The target is a DUF1904 family protein from Cohnella: MPHLYFRGLSVEQVQVIGGSMETELSAIIGCEPSDLMLEVVHTTCVSGGRIAPSYPFVEVAWFERGREVRDAVARCLDRHIRGSGVPEAEVAFRSYRPSDYYANGEPFGADPAETELEALRADNAKLKDDLARARKAAAAATAGSMSTRLRDALRE

The starting antibody Fv, numbered sequentially along each chain: VH: QVQLVESGGGLVQPGGSLRLSCAASGFDFKLKRMSWVRQAPGKGLEWVSAISGLVDITYYADSVKGRFTISRDNSKNTLYLQMNSLRAEDTAVYYCARLGSLGGFIYALDVWGQGTLVTVSS VL: QSALTQPASVSGSPGQSITISCTGTSSDLVFGPSLSWYQQHPGKAPKLMIYGVSKRPSGVSNRFSGSKSGNTASLTISGLQAGDEADYYCSSYALSKNRFVFGTGTKVEIK

Modelled complex:
């Protein structure tokens, strides 16, 4: 599930935009609106030793879906947030590797590096076996040729 | 009832072009990612292309990049596949399919059309 | 370019259980929660039988079950019936590449 962490916005502000924003985001991402976790994170900002207003900021925690999807999601979030009267907003993405993400104790995917290493090891083993078979076939062919030459020589 | 119906298949010469259509009904078409999947005679399924909802982000299999263009007309609930520079290996039944999101990052092609046959032959 | 390998065929007798394997074979990792299985009868479109590794869509018999261990997924058909004779494809969705990958396909024969 994409987790969307809204900082510097009230629950009421996110509620107002949430319905239409969820519909558009889920269409862009290719999921259901209920797959999106819109979470309002209450923050207290401190600047220069003083309590200051929290800045509107959305962090999207998800699996990477490519630059075009990411750009479209960022523009969609910005349009809805600023269209609701919020003058500025920032959006950032944090992407998980599937092998680092667990649901109910199970990882979402294998480590790509380990998978590639296993594939290369299998290829290497196959090539070594193929070479051994080729050498055996060549040796058999040479032995057969020698037997033929011997037979011809004895006729003479 | 959710339905997808393909059309536009036929016989075409190598190097030719053909445009497939897929009419959708029974769901909010503009919001759903749609895909084309093909199957050569006697062979397995091969994913060809997909297009996102709303913003029309497109994806292609390497075997068709630069030759095929997926598009949609949401006002007509219709998905298209423009196929150019056709080759003999493009001969297949082409299926239109809908991406179903079934919660929790679970993606599957949950609705399929009946397919339309494209034959690329001299 | 299938990254998912299946046996070409599996056979069983009516009433038996059979299992179809699906194994990843490339650096394009695809085994996550989006593993699915499709049934295809001759001349017909594929039908989704299993999604999310082990979940059944409404209307699919509980004789069909799915599982995964490591980079190998399995579809088990229990109580084998004549109507189960078809081709079966596993599929996975590669999130980073936004594409489906289909397995090589398995023909199930009733003998």
């Amino acid at each position: 599930m994409p987790h969307l962490y809204f900082r510097g916005l009230s629950v009421e502000q996110v509620q107002v935009i949430g319905g239409s924003m969820e519909t558009e985001l889920s269409a862009i991402i290719g999921c259901e609106p209920s797959d999106l976790m819109l979470e309002v994170v209450h923050t207290t900002c401190v600047s220069g030793g003083r309590i200051a207003p929290s800045y509107p900021f959305v962090e999207v925690a998800w699996f990477e879906r490519g630059r075009e999807v990411r750009d479209a999601v960022a523009r969609c979030l910005d349009r809805h947030i600023r269209g609701s009267g919020v003058p500025e907003a920032e959006v950032a993405f944090r992407s998980y590797r599937p092998s680092d993400y667990y649901a109910n104790g199970e990882p979402f995917g294998a480590d790509p590096a380990e998978t590639e290493l296993e594939a290369l090891r299998a290829d290497n083993a196959k090539l070594k076996d193929d070479l051994a078979r080729a050498r055996k076939a060549a040796a058999a062919a040479t032995a057969g040729s020698m037997s033929t030459r011997l037979r011809d020589a004895l006729r003479e | 009832q959710v339905q997808l119906v393909e059309s536009g298949g036929g016989l075409v010469q190598p190097g030719g072009s053909l445009r497939l259509s897929c009419a959708a009904s029974g769901f909010d078409f503009k919001l759903k990612r749609m895909s084309w999947v093909r199957q050569a005679p006697g062979k397995g399924l091969e994913w060809v292309s997909a297009i996102s909802g709303l913003v029309d982000i497109t994806y292609y299999a390497d075997s068709v990049k630069g030759r095929f263009t997926i598009s949609r007309d949401n006002s007509k609930n219709t998905l298209y596949l423009q196929m150019n520079s056709l080759r003999a290996e493009d001969t297949a039944v082409y299926y239109c399919a809908r991406l179903g999101s079934l919660g929790g990052f679970i993606y599957a092609l949950d609705v399929w059309g009946q397919g339309t046959l494209v034959t690329v032959s001299s | 370019q299938s990254a998912l390998t299946q046996p070409a065929s599996v056979s069983g007798s009516p009433g038996q259980s059979i299992t179809i394997s699906c194994t990843g074979t490339s650096s394009d990792l695809v085994f996550g929660p989006s593993l699915s299985w499709y049934q295809q009868h001759p001349g017909k479109a594929p039908k989704l039988m299993i999604y999310g590794v082990s979940k059944r869509p409404s209307g699919v018999s509980n004789r069909f079950s799915g599982s995964k261990s490591g980079n190998t997924a399995s579809l088990t058909i229990s109580g084998l019936q004549a109507g189960d004779e078809a081709d079966y494809y596993c599929s996975s969705y590669a999130l980073s590449k936004n594409r489906f990958v289909f397995g090589t396909g398995t023909k199930v024969e009733i003998k």

All structures and binding effects here are computed predictions that only experiments could confirm.

Round 1 makes the heavy-chain edits L31R+L99Y. L31, in CDR-H1, rests against the target's helical T23 and A27, while L99, in CDR-H3, lies against the target's loop residue G30. The modelled interaction gets much weaker than in the starting design. The variant has no reliable bound structure, so its contacts are unknown. Larger side chains may fit these spots poorly, but either edit could be responsible.

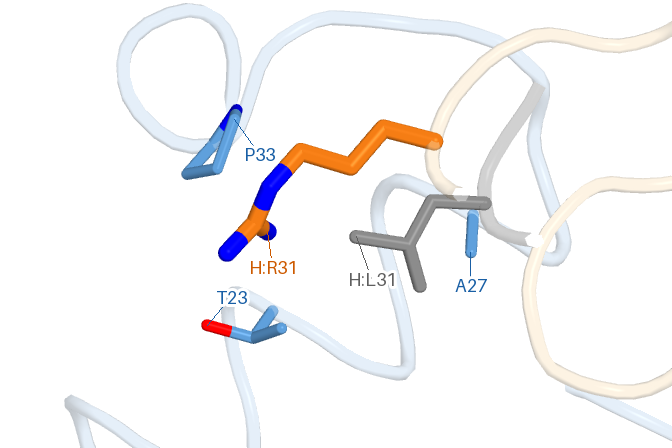
Heavy-chain L31R near target T23, A27 and P33, with the old side chain in gray, the new one in orange and target residues in blue. The close-ups each come from a single predicted structure, whose polar contacts are dashed; only those that persist from model to model count as bonds in the text.

Round 2 returns to the starting design for heavy-chain L99E+F105Y. L99 touches target G30, and F105, also in CDR-H3, nestles among target M1, P2, F63 and F108. The pair is predicted to destabilize the complex, and the antibody's placement becomes uncertain. Tyrosine's hydroxyl may be unwelcome in that greasy patch, though its effect cannot be separated from the glutamate's.

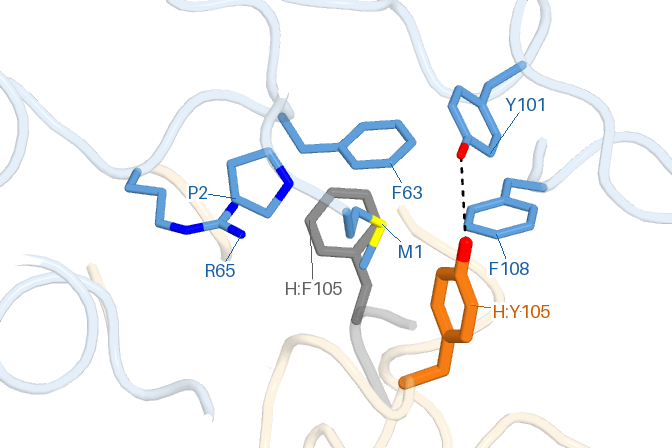
Heavy-chain F105Y among target M1, P2, F63 and F108.

Round 3 combines heavy-chain G104F with light-chain F31R. The backbone of G104 hydrogen-bonds to target D35, while F31, in CDR-L1, only grazes target F108 and G109. The combination is predicted to be harmful. No dependable contacts emerge, but a phenyl ring in place of glycine could crowd CDR-H3 or restrict how it bends.

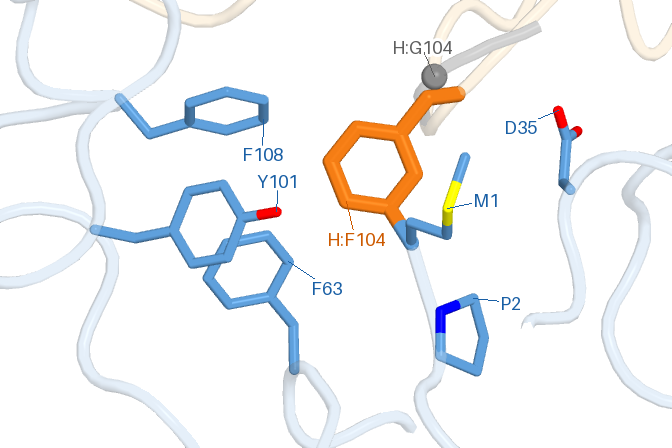
Heavy-chain G104F with target M1, D35, F63 and F108.

In round 4, the edits are heavy-chain Y59V+S101H. Y59, in CDR-H2, brushes target V69. S101, in CDR-H3, sits against target C31 and E32, hydrogen-bonding to the E32 backbone and to D35. The modelled interaction gets far weaker, with no trustworthy arrangement to inspect. Serine has more contacts to lose, and a histidine ring may be too large to reproduce them.

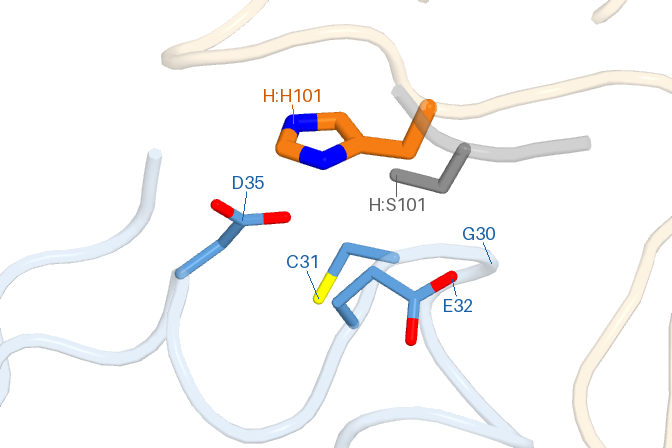
Heavy-chain S101H beside target G30, C31, E32 and D35.

Round 5 changes two CDR-H2 neighbors with heavy-chain G53K+L54W. G53 shares a backbone-to-backbone hydrogen bond with target A27, and L54 leans on target E24 and A27. These edits are predicted to destabilize the complex severely, and no clear binding mode remains. A backbone bond requires a close approach to the target helix, which two bulky side chains plausibly obstruct.

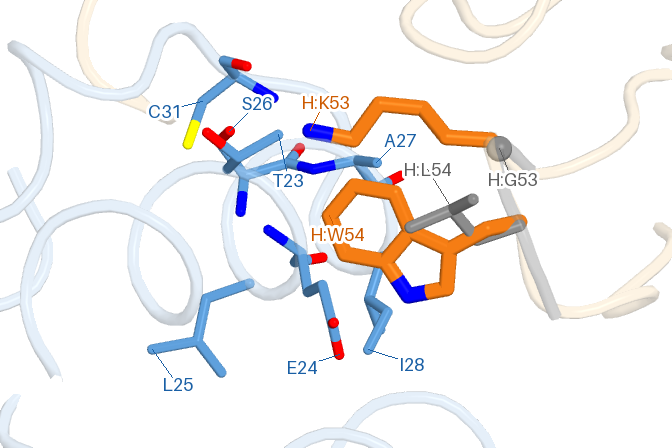
Heavy-chain G53K+L54W, overlaid on the earlier design's pose, near target E24, A27 and I28.

Round 6 tries heavy-chain G103K+Y107A in CDR-H3. G103 has only glancing contact with target D35, whereas Y107 covers target G30 and C31 and hydrogen-bonds to target R65. The modelled interaction gets weaker. The new contacts cannot be read with confidence, but alanine offers neither tyrosine's ring nor its hydroxyl, which may account for part of the loss.

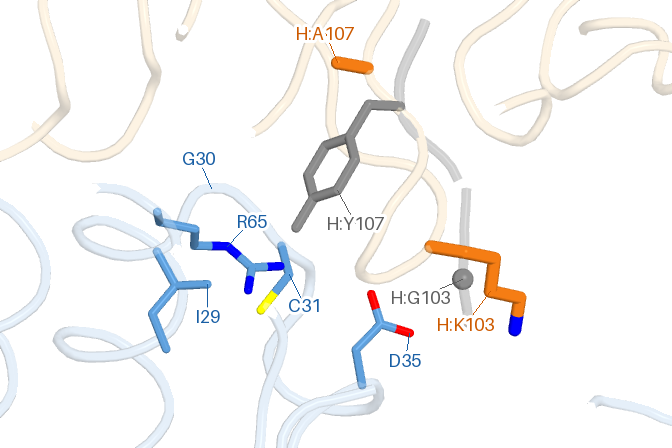
Heavy-chain G103K+Y107A with target G30, C31, D35 and R65.

Round 7 pairs heavy-chain G100R with light-chain P33E. G100, in CDR-H3, has no lasting contact with the target, and the CDR-L1 proline lies against target F108. The pair is predicted to stabilize the complex, and both edits carry forward in the best design so far.

The arginine still finds no steady partner, and the glutamate still touches target F108. Elsewhere, the heavy-chain backbone gains hydrogen bonds from G103 to target M1 and D35, and from G104 to target R65, while heavy-chain S101, F105 and Y107 lose some packing. The benefit may come indirectly from CDR-H3 resettling, but neither edit can be credited alone.

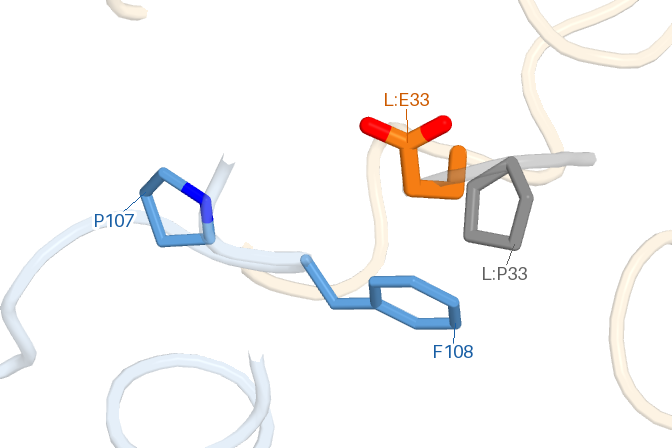
Light-chain P33E next to target P107 and F108.

Round 8 adds heavy-chain S52A+L99E to that design. S52, in CDR-H2, skims target A27 and I28, and L99 still touches target G30. This is predicted to be harmful. Alanine keeps the same faint contacts, but the glutamate has no stable partner. Heavy-chain L31 also leaves target A27, while light-chain F31 picks up target F63. Trading a nonpolar contact for an unpaired charge is a plausible cost.

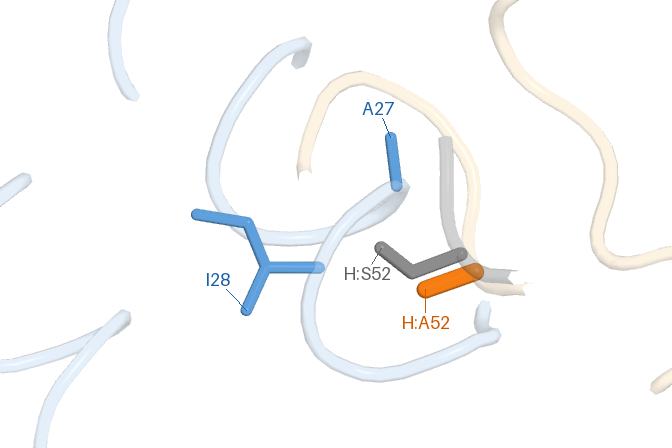
Heavy-chain S52A beside target A27 and I28.

Round 9 makes heavy-chain S101N and light-chain E33S, replacing residues that rest on target C31 and F108, respectively. The modelled interaction gets much weaker than in the best design so far, and the bound geometry is unclear. As in round 4, heavy-chain position 101 may lack room for anything larger than serine, although a second edit clouds both cases.

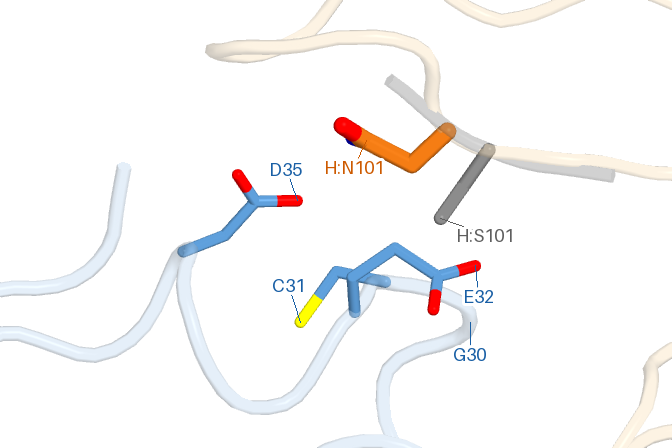
Heavy-chain S101N near target G30, C31, E32 and D35.

Round 10 tests heavy-chain G103R+F105V. The G103 backbone hydrogen-bonds to target M1 and D35, and F105 presses against target F63 and F108. The edits are predicted to be harmless but bring no gain, so they are not kept. Arginine merely brushes M1 and D35, while valine contacts target M1, F63 and F108. This patch may need a nonpolar partner more than a specifically aromatic one.

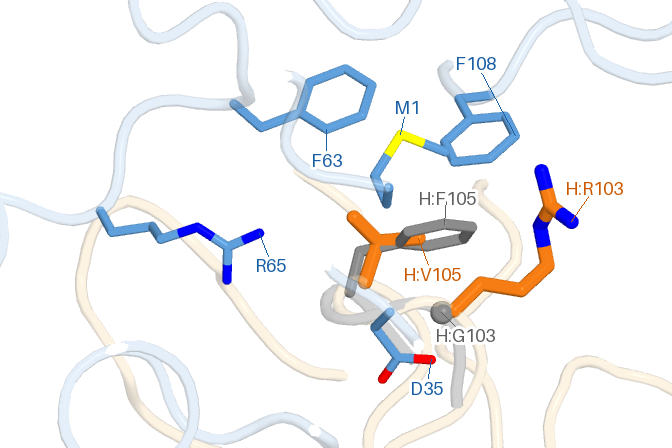
Heavy-chain G103R+F105V with target M1, D35, F63 and F108.

In round 11, heavy-chain Y59R+R100K replaces a tyrosine that grazes target V69 and an arginine with no consistent target contact. The pair is predicted to destabilize the complex. Yet R59 forms a salt bridge with target E68, heavy-chain R33 gains a hydrogen bond to the target's I29 backbone, and K100 stays unengaged. The contacts do not explain the loss, a reminder that a new salt bridge guarantees nothing.

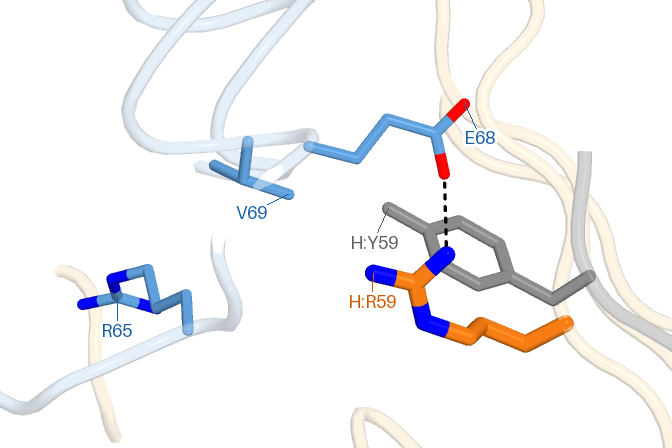
Heavy-chain Y59R near target R65, E68 and V69.

Round 12 combines heavy-chain R100H with light-chain S96H. R100 has no regular target partner, while S96, in CDR-L3, touches target E64. The modelled interaction is essentially unchanged, and the round 7 design stays. Heavy-chain H100 remains uninvolved, and light-chain H96 contacts target P112 instead of E64, perhaps an even trade. Added contacts from heavy-chain R33 and Y107 to target I29 and G30 bring no net benefit.

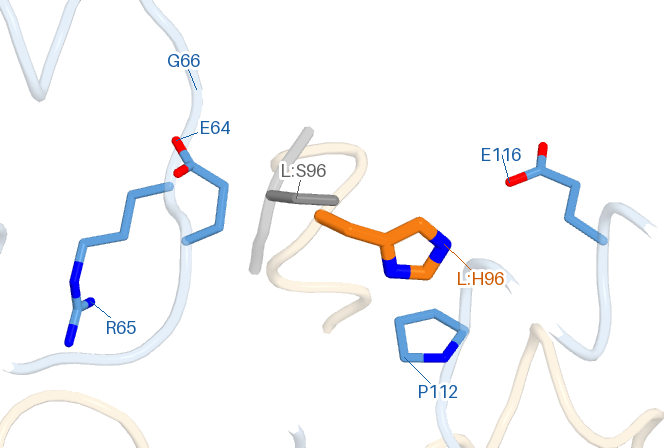
Light-chain S96H with target E64, R65 and P112.

Round 13 makes heavy-chain R33W+L99E. R33, in CDR-H1, only skims target I28, I29, G30 and V69, and L99 lies against target G30. The modelled interaction gets much stronger, making this the best design so far.

The antibody shifts on the target. Tryptophan hydrogen-bonds to the target's I28 backbone and fits against I29, G30, R65 and V69, while E99 forms a salt bridge with target R65. Heavy-chain Y59 gains a hydrogen bond to target E68, heavy-chain L31 moves from target A27 to P33, and heavy-chain F105 reaches target P98. Some CDR-H3 contacts with target C31 and D35 are lost.

L99E was part of the predicted losses in rounds 2 and 8, so its value seems to depend on context. The broad indole ring may settle the antibody where glutamate can reach R65, and removing the antibody's arginine may ease repulsion from that positive target residue.

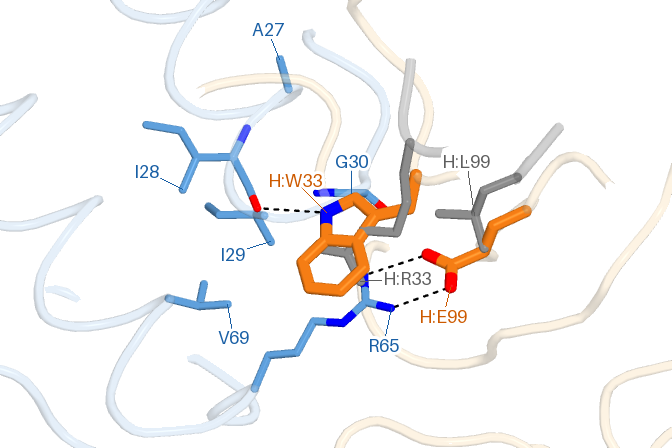
Heavy-chain R33W+L99E among target I28, I29, G30, R65 and V69.

Round 14 pairs heavy-chain W33H with light-chain E33G. The tryptophan bonds to the target's I28 backbone and spans I29, G30, R65 and V69, while the glutamate lies along target F108 and G109. The edits are predicted to be very harmful.

Histidine hydrogen-bonds to the target backbone at A27, I28 and G30 but keeps only the G30 packing, and glycine loses steady contact. The antibody shifts, regaining some earlier contacts but losing the heavy-chain E99 salt bridge and Y59 hydrogen bond. Extra backbone bonds apparently cannot make up for these losses.

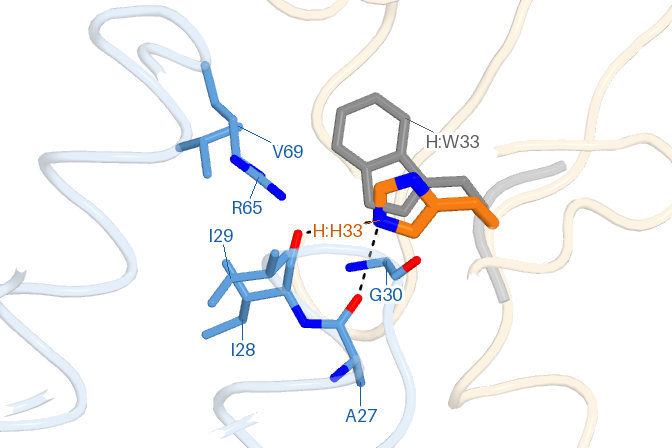
Heavy-chain W33H with target A27, I28, G30, R65 and V69.

The best design overall comes from round 13 and is predicted to bind much more strongly than the start. It carries heavy-chain R33W+L99E+G100R and light-chain P33E: VH: QVQLVESGGGLVQPGGSLRLSCAASGFDFKLKWMSWVRQAPGKGLEWVSAISGLVDITYYADSVKGRFTISRDNSKNTLYLQMNSLRAEDTAVYYCARERSLGGFIYALDVWGQGTLVTVSS VL: QSALTQPASVSGSPGQSITISCTGTSSDLVFGESLSWYQQHPGKAPKLMIYGVSKRPSGVSNRFSGSKSGNTASLTISGLQAGDEADYYCSSYALSKNRFVFGTGTKVEIK

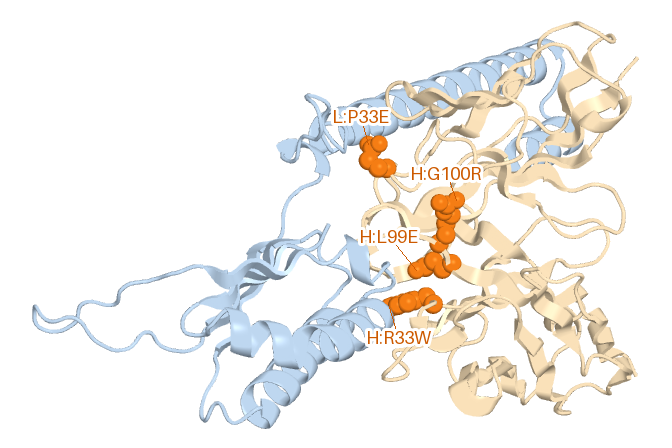
The whole final complex, with the target in pale blue, the antibody in pale orange and side chains that differ from the start as orange spheres.

The predictions favor a binder built around target R65 and the I28 to G30 stretch. That means a large aromatic side chain, tryptophan, at heavy-chain 33 together with glutamate at heavy-chain 99. Heavy-chain Y107 and light-chain Y93, L95 and N98 also gather around R65. The target's F63 and F108 suit a nonpolar residue at heavy-chain 105, with light-chain E33 alongside F108. Heavy-chain K32 supplies a positive charge for target E32, and heavy-chain Y59 a hydrogen bond for target E68.

They also favor keeping heavy-chain G53, S101 and G104 small, and retaining the aliphatic heavy-chain L31, L54, V55 and I57 against the target's helices. Because every edit came in a pair, these preferences are inferences. The changes they argue against are adding bulk where the loops approach closely, shrinking the tryptophan, and replacing a nonpolar contact with a charge that cannot reach a partner.